Q: The target is the N-terminal domain of human VPS28, vacuolar protein sorting-associated protein 28 homolog.

Target sequence: APGNKPELYEEVKLYKNAREREKYDNMAELFAVVKTMQALEKAYIKDCVSPSEYTAACSRLLVQYKAAFRQVQGSEISSIDEFCRKFRLDCPLAMERIKEDRPITIKD

Starting minibinder sequence: MVFKIFNYSEEKYEIRIYKRYPDKKGKEYTLLDQVLVPKTASRHDLNSSAFELKGKVMLYLLLNN

Predicted starting complex, target first:
């Protein structure tokens, strides 16, 4: 082996079983989608992304959101508001996109 | 994407996030990013750090297509 390092890079098992791991993976996805949506909204407000880039990205995130929330929803988490409270997500712009189910650039 | 957690030092865990490729044997991962977390962190705080790491990576990938 090429390494003489005293450091140990041994993988740590933090989850009891595969079901518990899957639960937290699903929560990580939902968290990431909501937070990314909030950051995208802020970037659009600051003219850091074009309207066309924003619209495509927001549309994709809304599709991902619906799938991710379905995987998390259950006895522990019944609503997106409850999820955001539990994990301290303060993402009001994302919540508006989720409520309206459309990028801000798209009108019904 | 897949999380793995490693002993980094006496005081820190390292959380790594990988992109998994569906290929032969299912063992190919590309490291996307990592973060160090104190071993004194609660399970909740450890999970929150992993969630934040995924959010950072997701945003980067979204904006860079």
């Amino acid at each position: 082996a090429p390494g003489n390092k005293p450091e140990l890079y041994e993988e740590v098992k933090l989850y009891k079983n595969a079901r518990e791991r899957e639960k937290y993976d699903n929560m990580a996805e939902l968290f990431a989608v909501v937070k990314t949506m909030q950051a995208l909204e802020k970037a659009y407000i600051k003219d850091c992304v074009s309207p066309s880039e924003y619209t495509a990205a927001c549309s994709r995130l809304l599709v991902q959101y619906k799938a991710a929330f379905r995987q998390v929803q259950g006895s522990e988490i019944s609503s997106i508001d409850e999820f955001c409270r539990k994990f301290r997500l303060d993402c009001p712009l994302a919540m508006e996109r989720i409520k309206e189910d459309r990028p801000i650039t798209i009108k019904d | 994407m897949v999380f793995k957690i490693f002993n980094y030092s006496e005081e820190k865990y390292e959380i790594r996030i990988y992109k998994r490729y569906p290929d032969k044997k299912g063992k190919e991962y590309t490291l996307l990013d990592q973060v160090l977390v104190p071993k004194t962190a609660s399970r909740h705080d450890l999970n929150s750090s992993a969630f934040e790491l995924k959010g950072k990576v997701m945003l980067y990938l979204l904006l860079n297509n």

A: Every structure and every change in binding discussed here comes from computation, not measurement.

Q: The first variant changes the binder from F to Y at position 3 and S to V at position 48. Which way does binding move?

A: Predicted binding deteriorates sharply, so neither mutation is kept. Binder F3, in the first strand, rests against target A28, while S48, in the binder's helix, only grazes target F87. The variant cannot be placed reliably on the target, so there are no new contacts to explain the loss, and either mutation could be responsible.

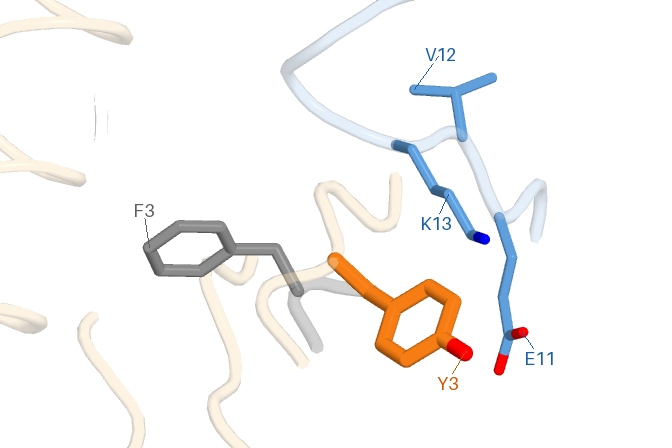
F to Y at position 3 near target E11, V12 and K13, with the old binder laid onto the new pose, the old side chain gray, the new one orange and target residues blue. These views use one predicted model apiece and draw its polar contacts as dashes; the text counts only contacts that most of the models share.

Q: After F to M at position 51, how well does the binder bind?

A: Far less well, by prediction, and F51 stays. Its ring reaches from the binder's helix into a hydrophobic patch of target M27, A28, F31 and F87. With methionine, no dependable bound structure emerges. Since methionine is also hydrophobic, the patch probably favors the breadth and rigidity of an aromatic ring.

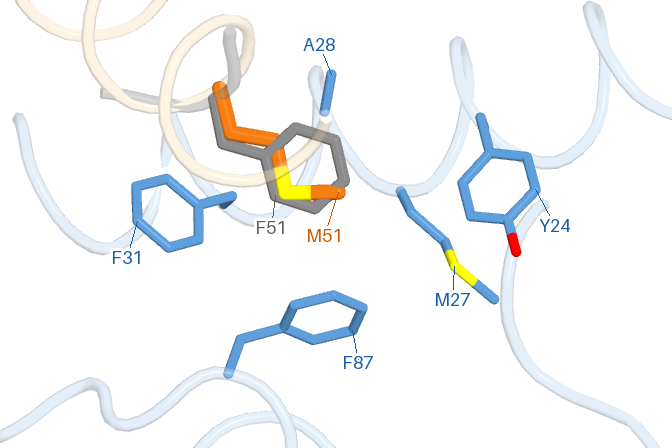
F to M at position 51, with target Y24, M27, A28, F31 and F87.

Q: What does H to W at position 44 do to affinity?

A: Predicted affinity decreases greatly, so the mutation is dropped. H44, in the binder's helix, lies against target F87, whereas the tryptophan variant has no clear placement. The larger ring may not fit there, though that is only an inference.

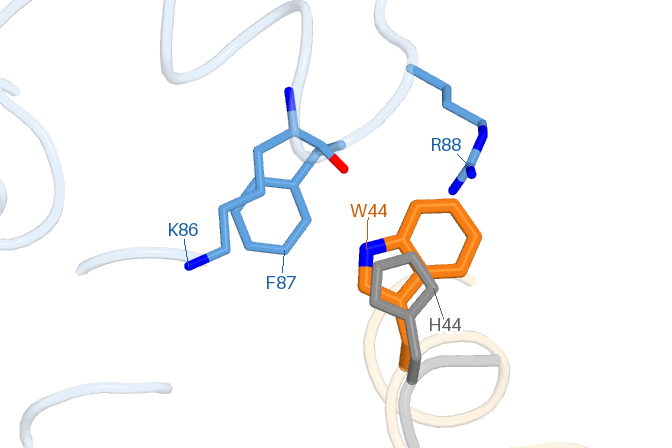
H to W at position 44, with target K86, F87 and R88.

Q: For L to F at position 63, in which direction does binding change, if any?

A: Modelled binding improves greatly, making this the best design so far. Binder L63, late in the helix, only brushes target V49. Phenylalanine instead settles against L40 and A43 on a target helix. The larger side chain seems to cover nonpolar surface that leucine leaves unused, anchoring this end of the binder's helix.

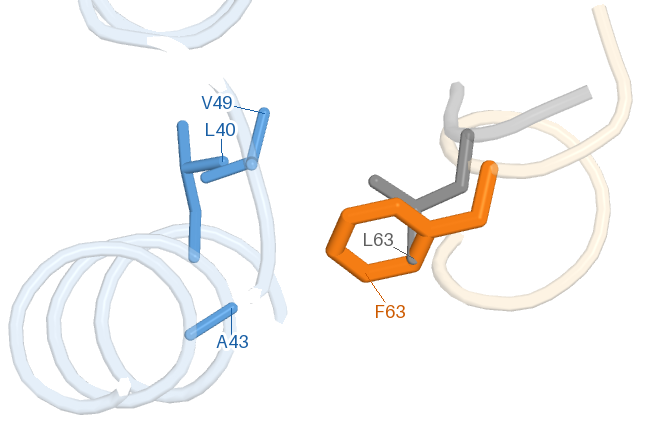
L to F at position 63, with target L40, A43 and V49.

Q: With F63 in place, how well does it bind after N to I at position 47?

A: About as well as before, the prediction says, so N47 remains. This helix residue hydrogen bonds to target Y15 and leans on target Y24. Isoleucine keeps the Y24 contact, but its side chain cannot hydrogen bond. Either that bond matters little or shifts elsewhere compensate, such as a new hydrogen bond from binder R16 to target Y9.

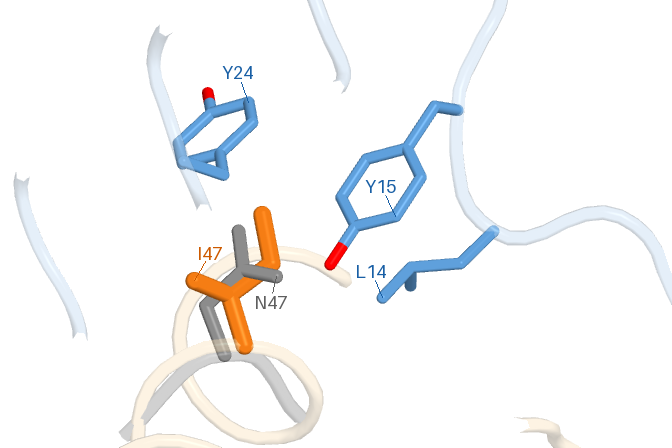
N to I at position 47, with target L14, Y15 and Y24.

Q: How is affinity affected by I to L at position 5 together with S to I at position 48?

A: Computed affinity increases, and both mutations join the best design so far. Binder L5 keeps the backbone hydrogen bond to target V12 and the contact with target L14, and now also nestles against V12. Binder I48 presses on target F87, which serine hardly reaches.

Elsewhere, binder D45 gains a salt bridge to target R88 and binder F51 meets target Y24, while binder N47 loses its hydrogen bond to Y15. Closer hydrophobic packing plausibly explains the gain, but neither mutation can be credited alone.

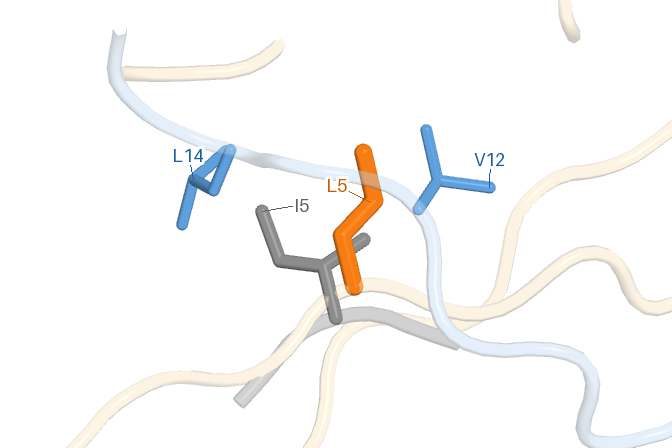
I to L at position 5, with target V12 and L14.

Q: On that design, does E to D at position 52 shift binding either way?

A: No shift is predicted, and E52 stays. From the binder's helix, glutamate touches target F31 and K35 and forms a salt bridge with the lysine. The shorter aspartate packs less against K35 but retains the bridge and the F31 contact, so the extra length appears dispensable.

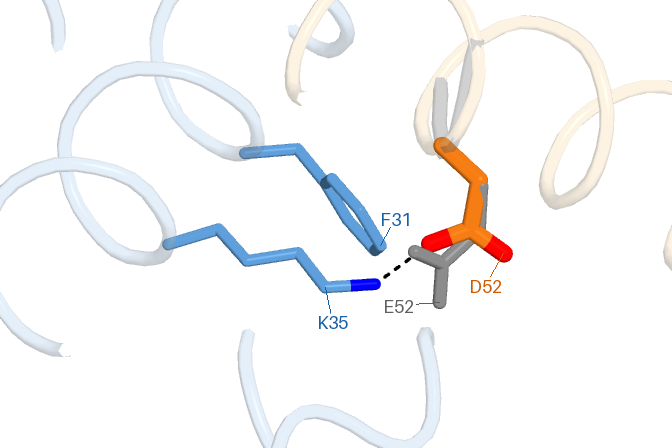
E to D at position 52, with target F31 and K35.

Q: After N to L at position 47, how well does the binder bind?

A: It is expected to bind about as well, so leucine is not adopted. Both side chains lie against target Y24. As with isoleucine, making this position hydrophobic brings it no new partner, which may be why it offers no advantage.

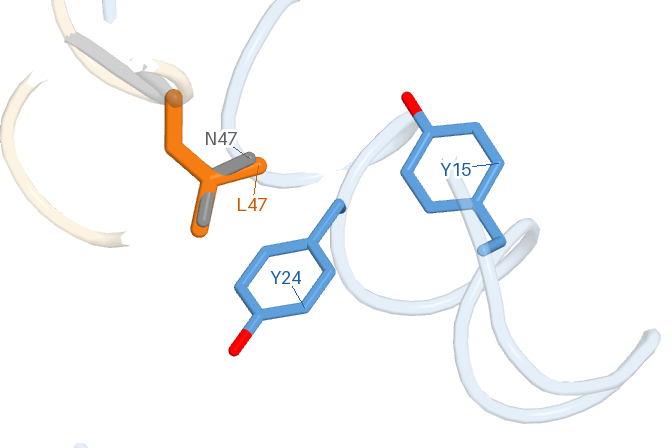
N to L at position 47, with target Y15 and Y24.

Q: What is the effect on affinity of D to E at position 45?

A: There is no discernible effect on predicted affinity, and D45 is retained. Aspartate, in the binder's helix, forms a salt bridge with target R88, while glutamate makes only glancing contact with it. That suggests the bridge contributes little, perhaps because water competes well for these charges.

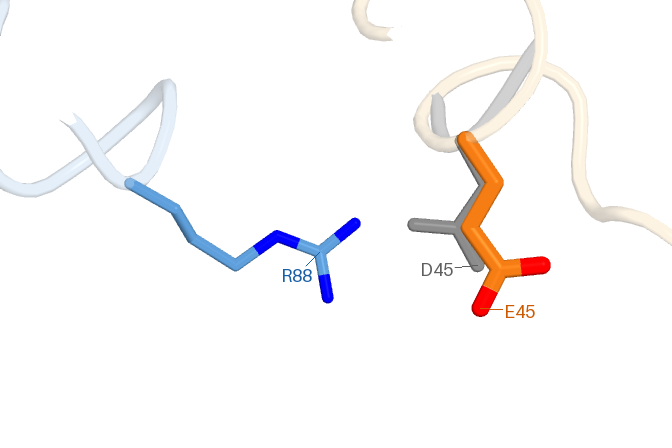
D to E at position 45, with target R88.

Q: Which way does binding go with F to H at position 6?

A: Predicted binding probably deteriorates, though this is uncertain, and F6 stays. Either ring, on the binder's first strand, contacts target Y9 and E11, so the local contacts do not explain a loss. The more polar histidine may be a poorer partner for Y9, and farther away binder F63 loses touch with target L40.

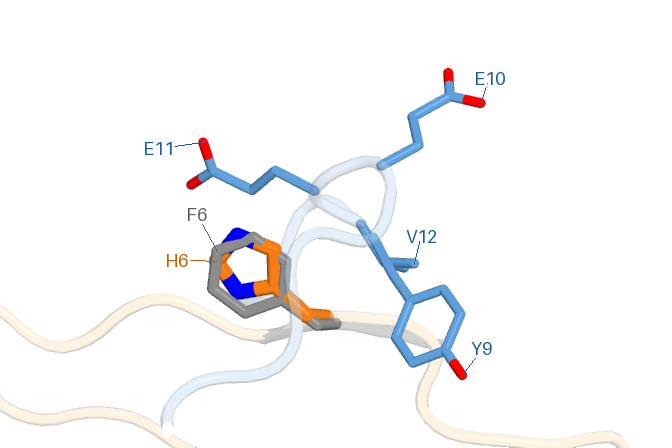
F to H at position 6, with target Y9, E10, E11 and V12.

Q: How well does it bind after R to Q at position 43 and H to E at position 44?

A: About as well as before in the model, so neither is carried forward. Binder R43 touches target L14 and hydrogen bonds to its backbone, whereas glutamine scarcely reaches it. Binder H44 lies against target K86 and F87 and hydrogen bonds to the K86 backbone, and glutamate trades these contacts for a salt bridge with target R88. The effects may cancel, or each may be small.

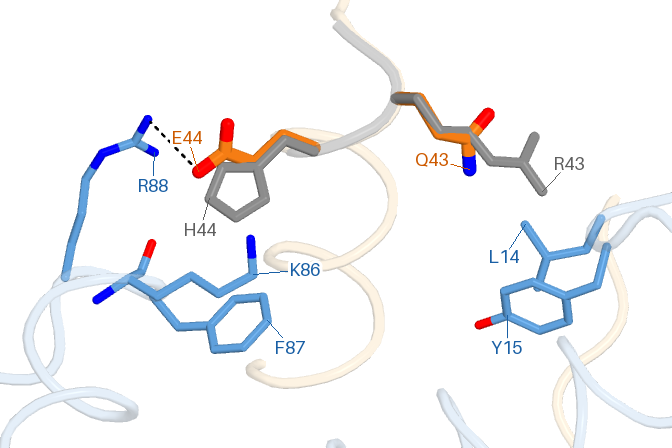
R to Q at position 43 and H to E at position 44, with target L14, Y15, K86, F87 and R88.

Q: What happens to affinity with L to N at position 5?

A: Computed affinity falls steeply, and L5 is kept. Leucine sits against target V12 and L14 while its backbone pairs with that of V12. The asparagine variant yields no trustworthy complex. Asparagine is similar in size and could make the same backbone bond, so the strand pairing likely depends on a hydrophobic side chain here, as both leucine and isoleucine provide.

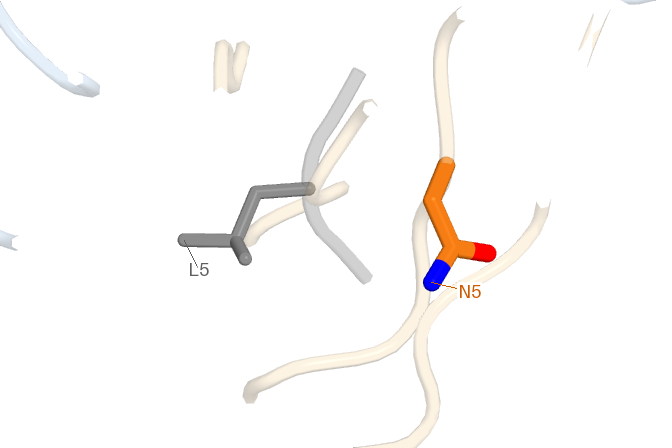
L to N at position 5, with the old binder laid onto the new pose and no target residue close enough to draw.

Q: For M to N at position 58, what is the direction of any change in binding?

A: Probably downward, although the prediction leaves doubt, and M58 remains. Methionine extends from the binder's helix across target A32, V33 and T36. Asparagine only skims A32 and T36, so a short polar side chain seems to leave this largely nonpolar surface poorly covered. Binder R20 also comes near target R21, which may add repulsion.

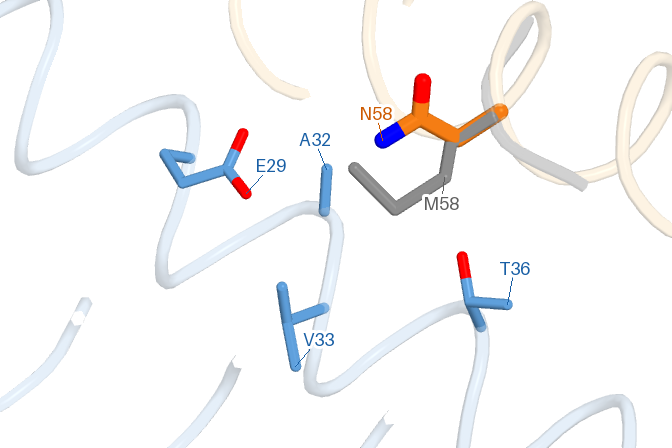
M to N at position 58, with target E29, A32, V33 and T36.

Q: After E to K at position 52, how well does the binder bind?

A: Predicted binding is about the same, so E52 stays. Lysine still touches target F31 but gives up the packing and salt bridge with target K35. Since both aspartate and a reversed charge are tolerated, that bridge appears to add little.

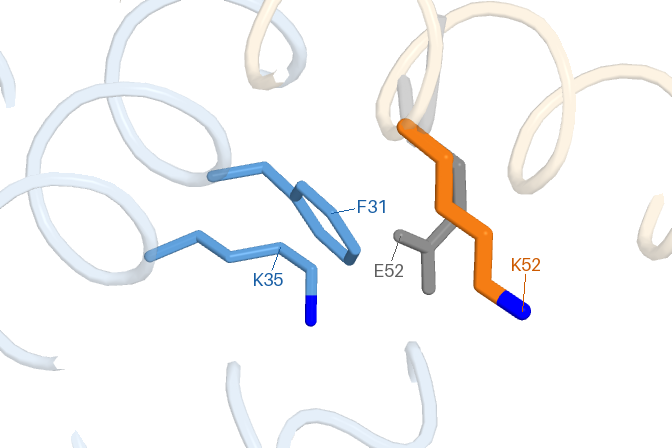
E to K at position 52, with target F31 and K35.

Q: How does L to I at position 46 affect affinity?

A: Modelled affinity shows no discernible change, and the mutation is left out. Both side chains at this helix position make only marginal contact with target L14, so moving the branch point presumably changes little at the interface.

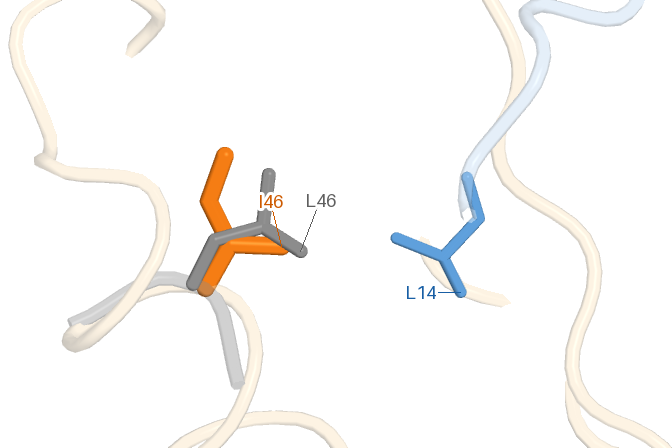
L to I at position 46, with target L14.

Q: With H to K at position 44 and N to I at position 47, which way does binding move?

A: Neither way, by prediction, and neither mutation is kept. Binder K44 preserves the hydrogen bond to the backbone of target K86, but loses histidine's packing on K86 and F87 and puts a positive charge near target R88. Binder I47 touches target Y24, as asparagine does. Position 44 thus accepts either charge in these paired variants, which fits bulk being the trouble with tryptophan.

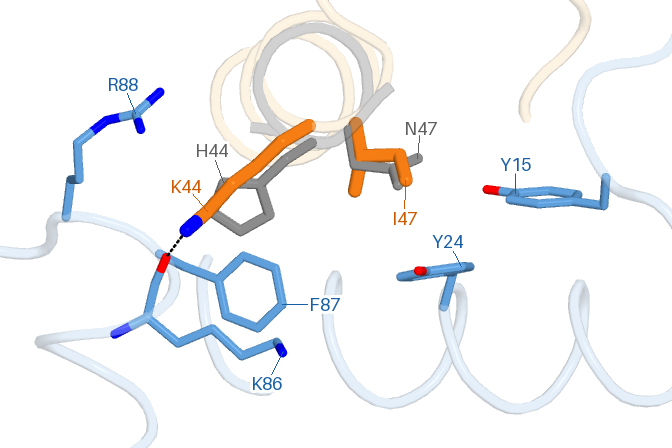
H to K at position 44 and N to I at position 47, with target Y15, Y24, K86, F87 and R88.

Q: What effect does L to I at position 59 have on affinity?

A: Predicted affinity increases slightly, and the mutation is carried forward. In the preceding design, binder L59 contacts target A39, while isoleucine also meets K35 and T36 on the same target helix. Nearby, binder L62 gains contact with T36, and binder F63 with A39. Branching closer to the backbone may let the helices fit a little more snugly.

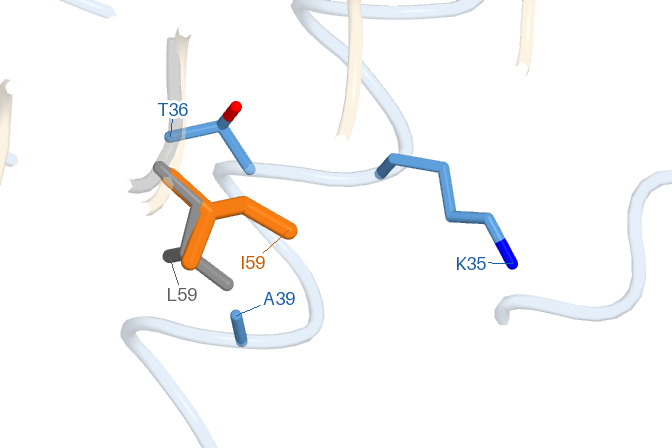
L to I at position 59, with target K35, T36 and A39.

Q: Which design is best overall?

A: It combines I to L at position 5, S to I at position 48, L to I at position 59 and L to F at position 63. It is predicted to bind far better than the start, and its interface is modelled with confidence.

Final sequence: MVFKLFNYSEEKYEIRIYKRYPDKKGKEYTLLDQVLVPKTASRHDLNISAFELKGKVMIYLLFNN

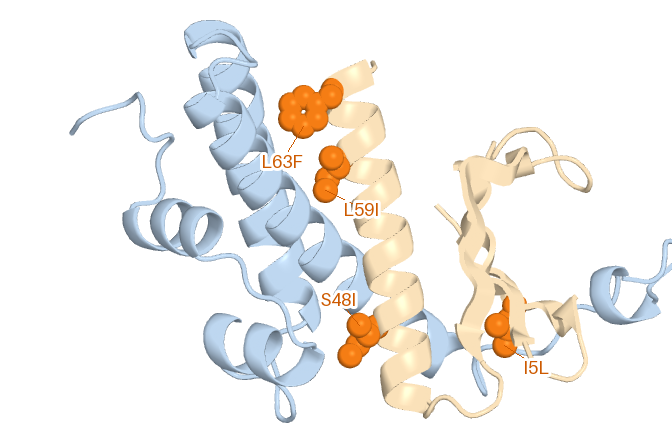
The whole final complex, with the target pale blue, the binder pale orange and side chains that differ from the start as orange spheres.

Q: What does this target want from a binder?

A: The predictions favor a strand paired with the target loop around E10 to V12, and a helix laying hydrophobic side chains along the target's helices. On the binder's strand, they favor an aliphatic residue at position 5 against target V12 and L14, and probably phenylalanine over histidine at 6.

On the binder's helix, they favor phenylalanine at 51 for the patch around target F31 and F87, and at 63 for target L40 and A43. A long nonpolar side chain probably suits position 58, and isoleucine has a slight edge over leucine at 59. Isoleucine at 48 is supported only together with leucine at 5.

The substitutions at binder positions 43, 45, 46, 47 and 52 barely alter predicted binding, even when a salt bridge disappears, so hydrophobic fit seems to matter more than those charge pairs. The predictions argue against asparagine at 5 and probably at 58, methionine at 51, tryptophan at 44, and tyrosine at 3 combined with valine at 48.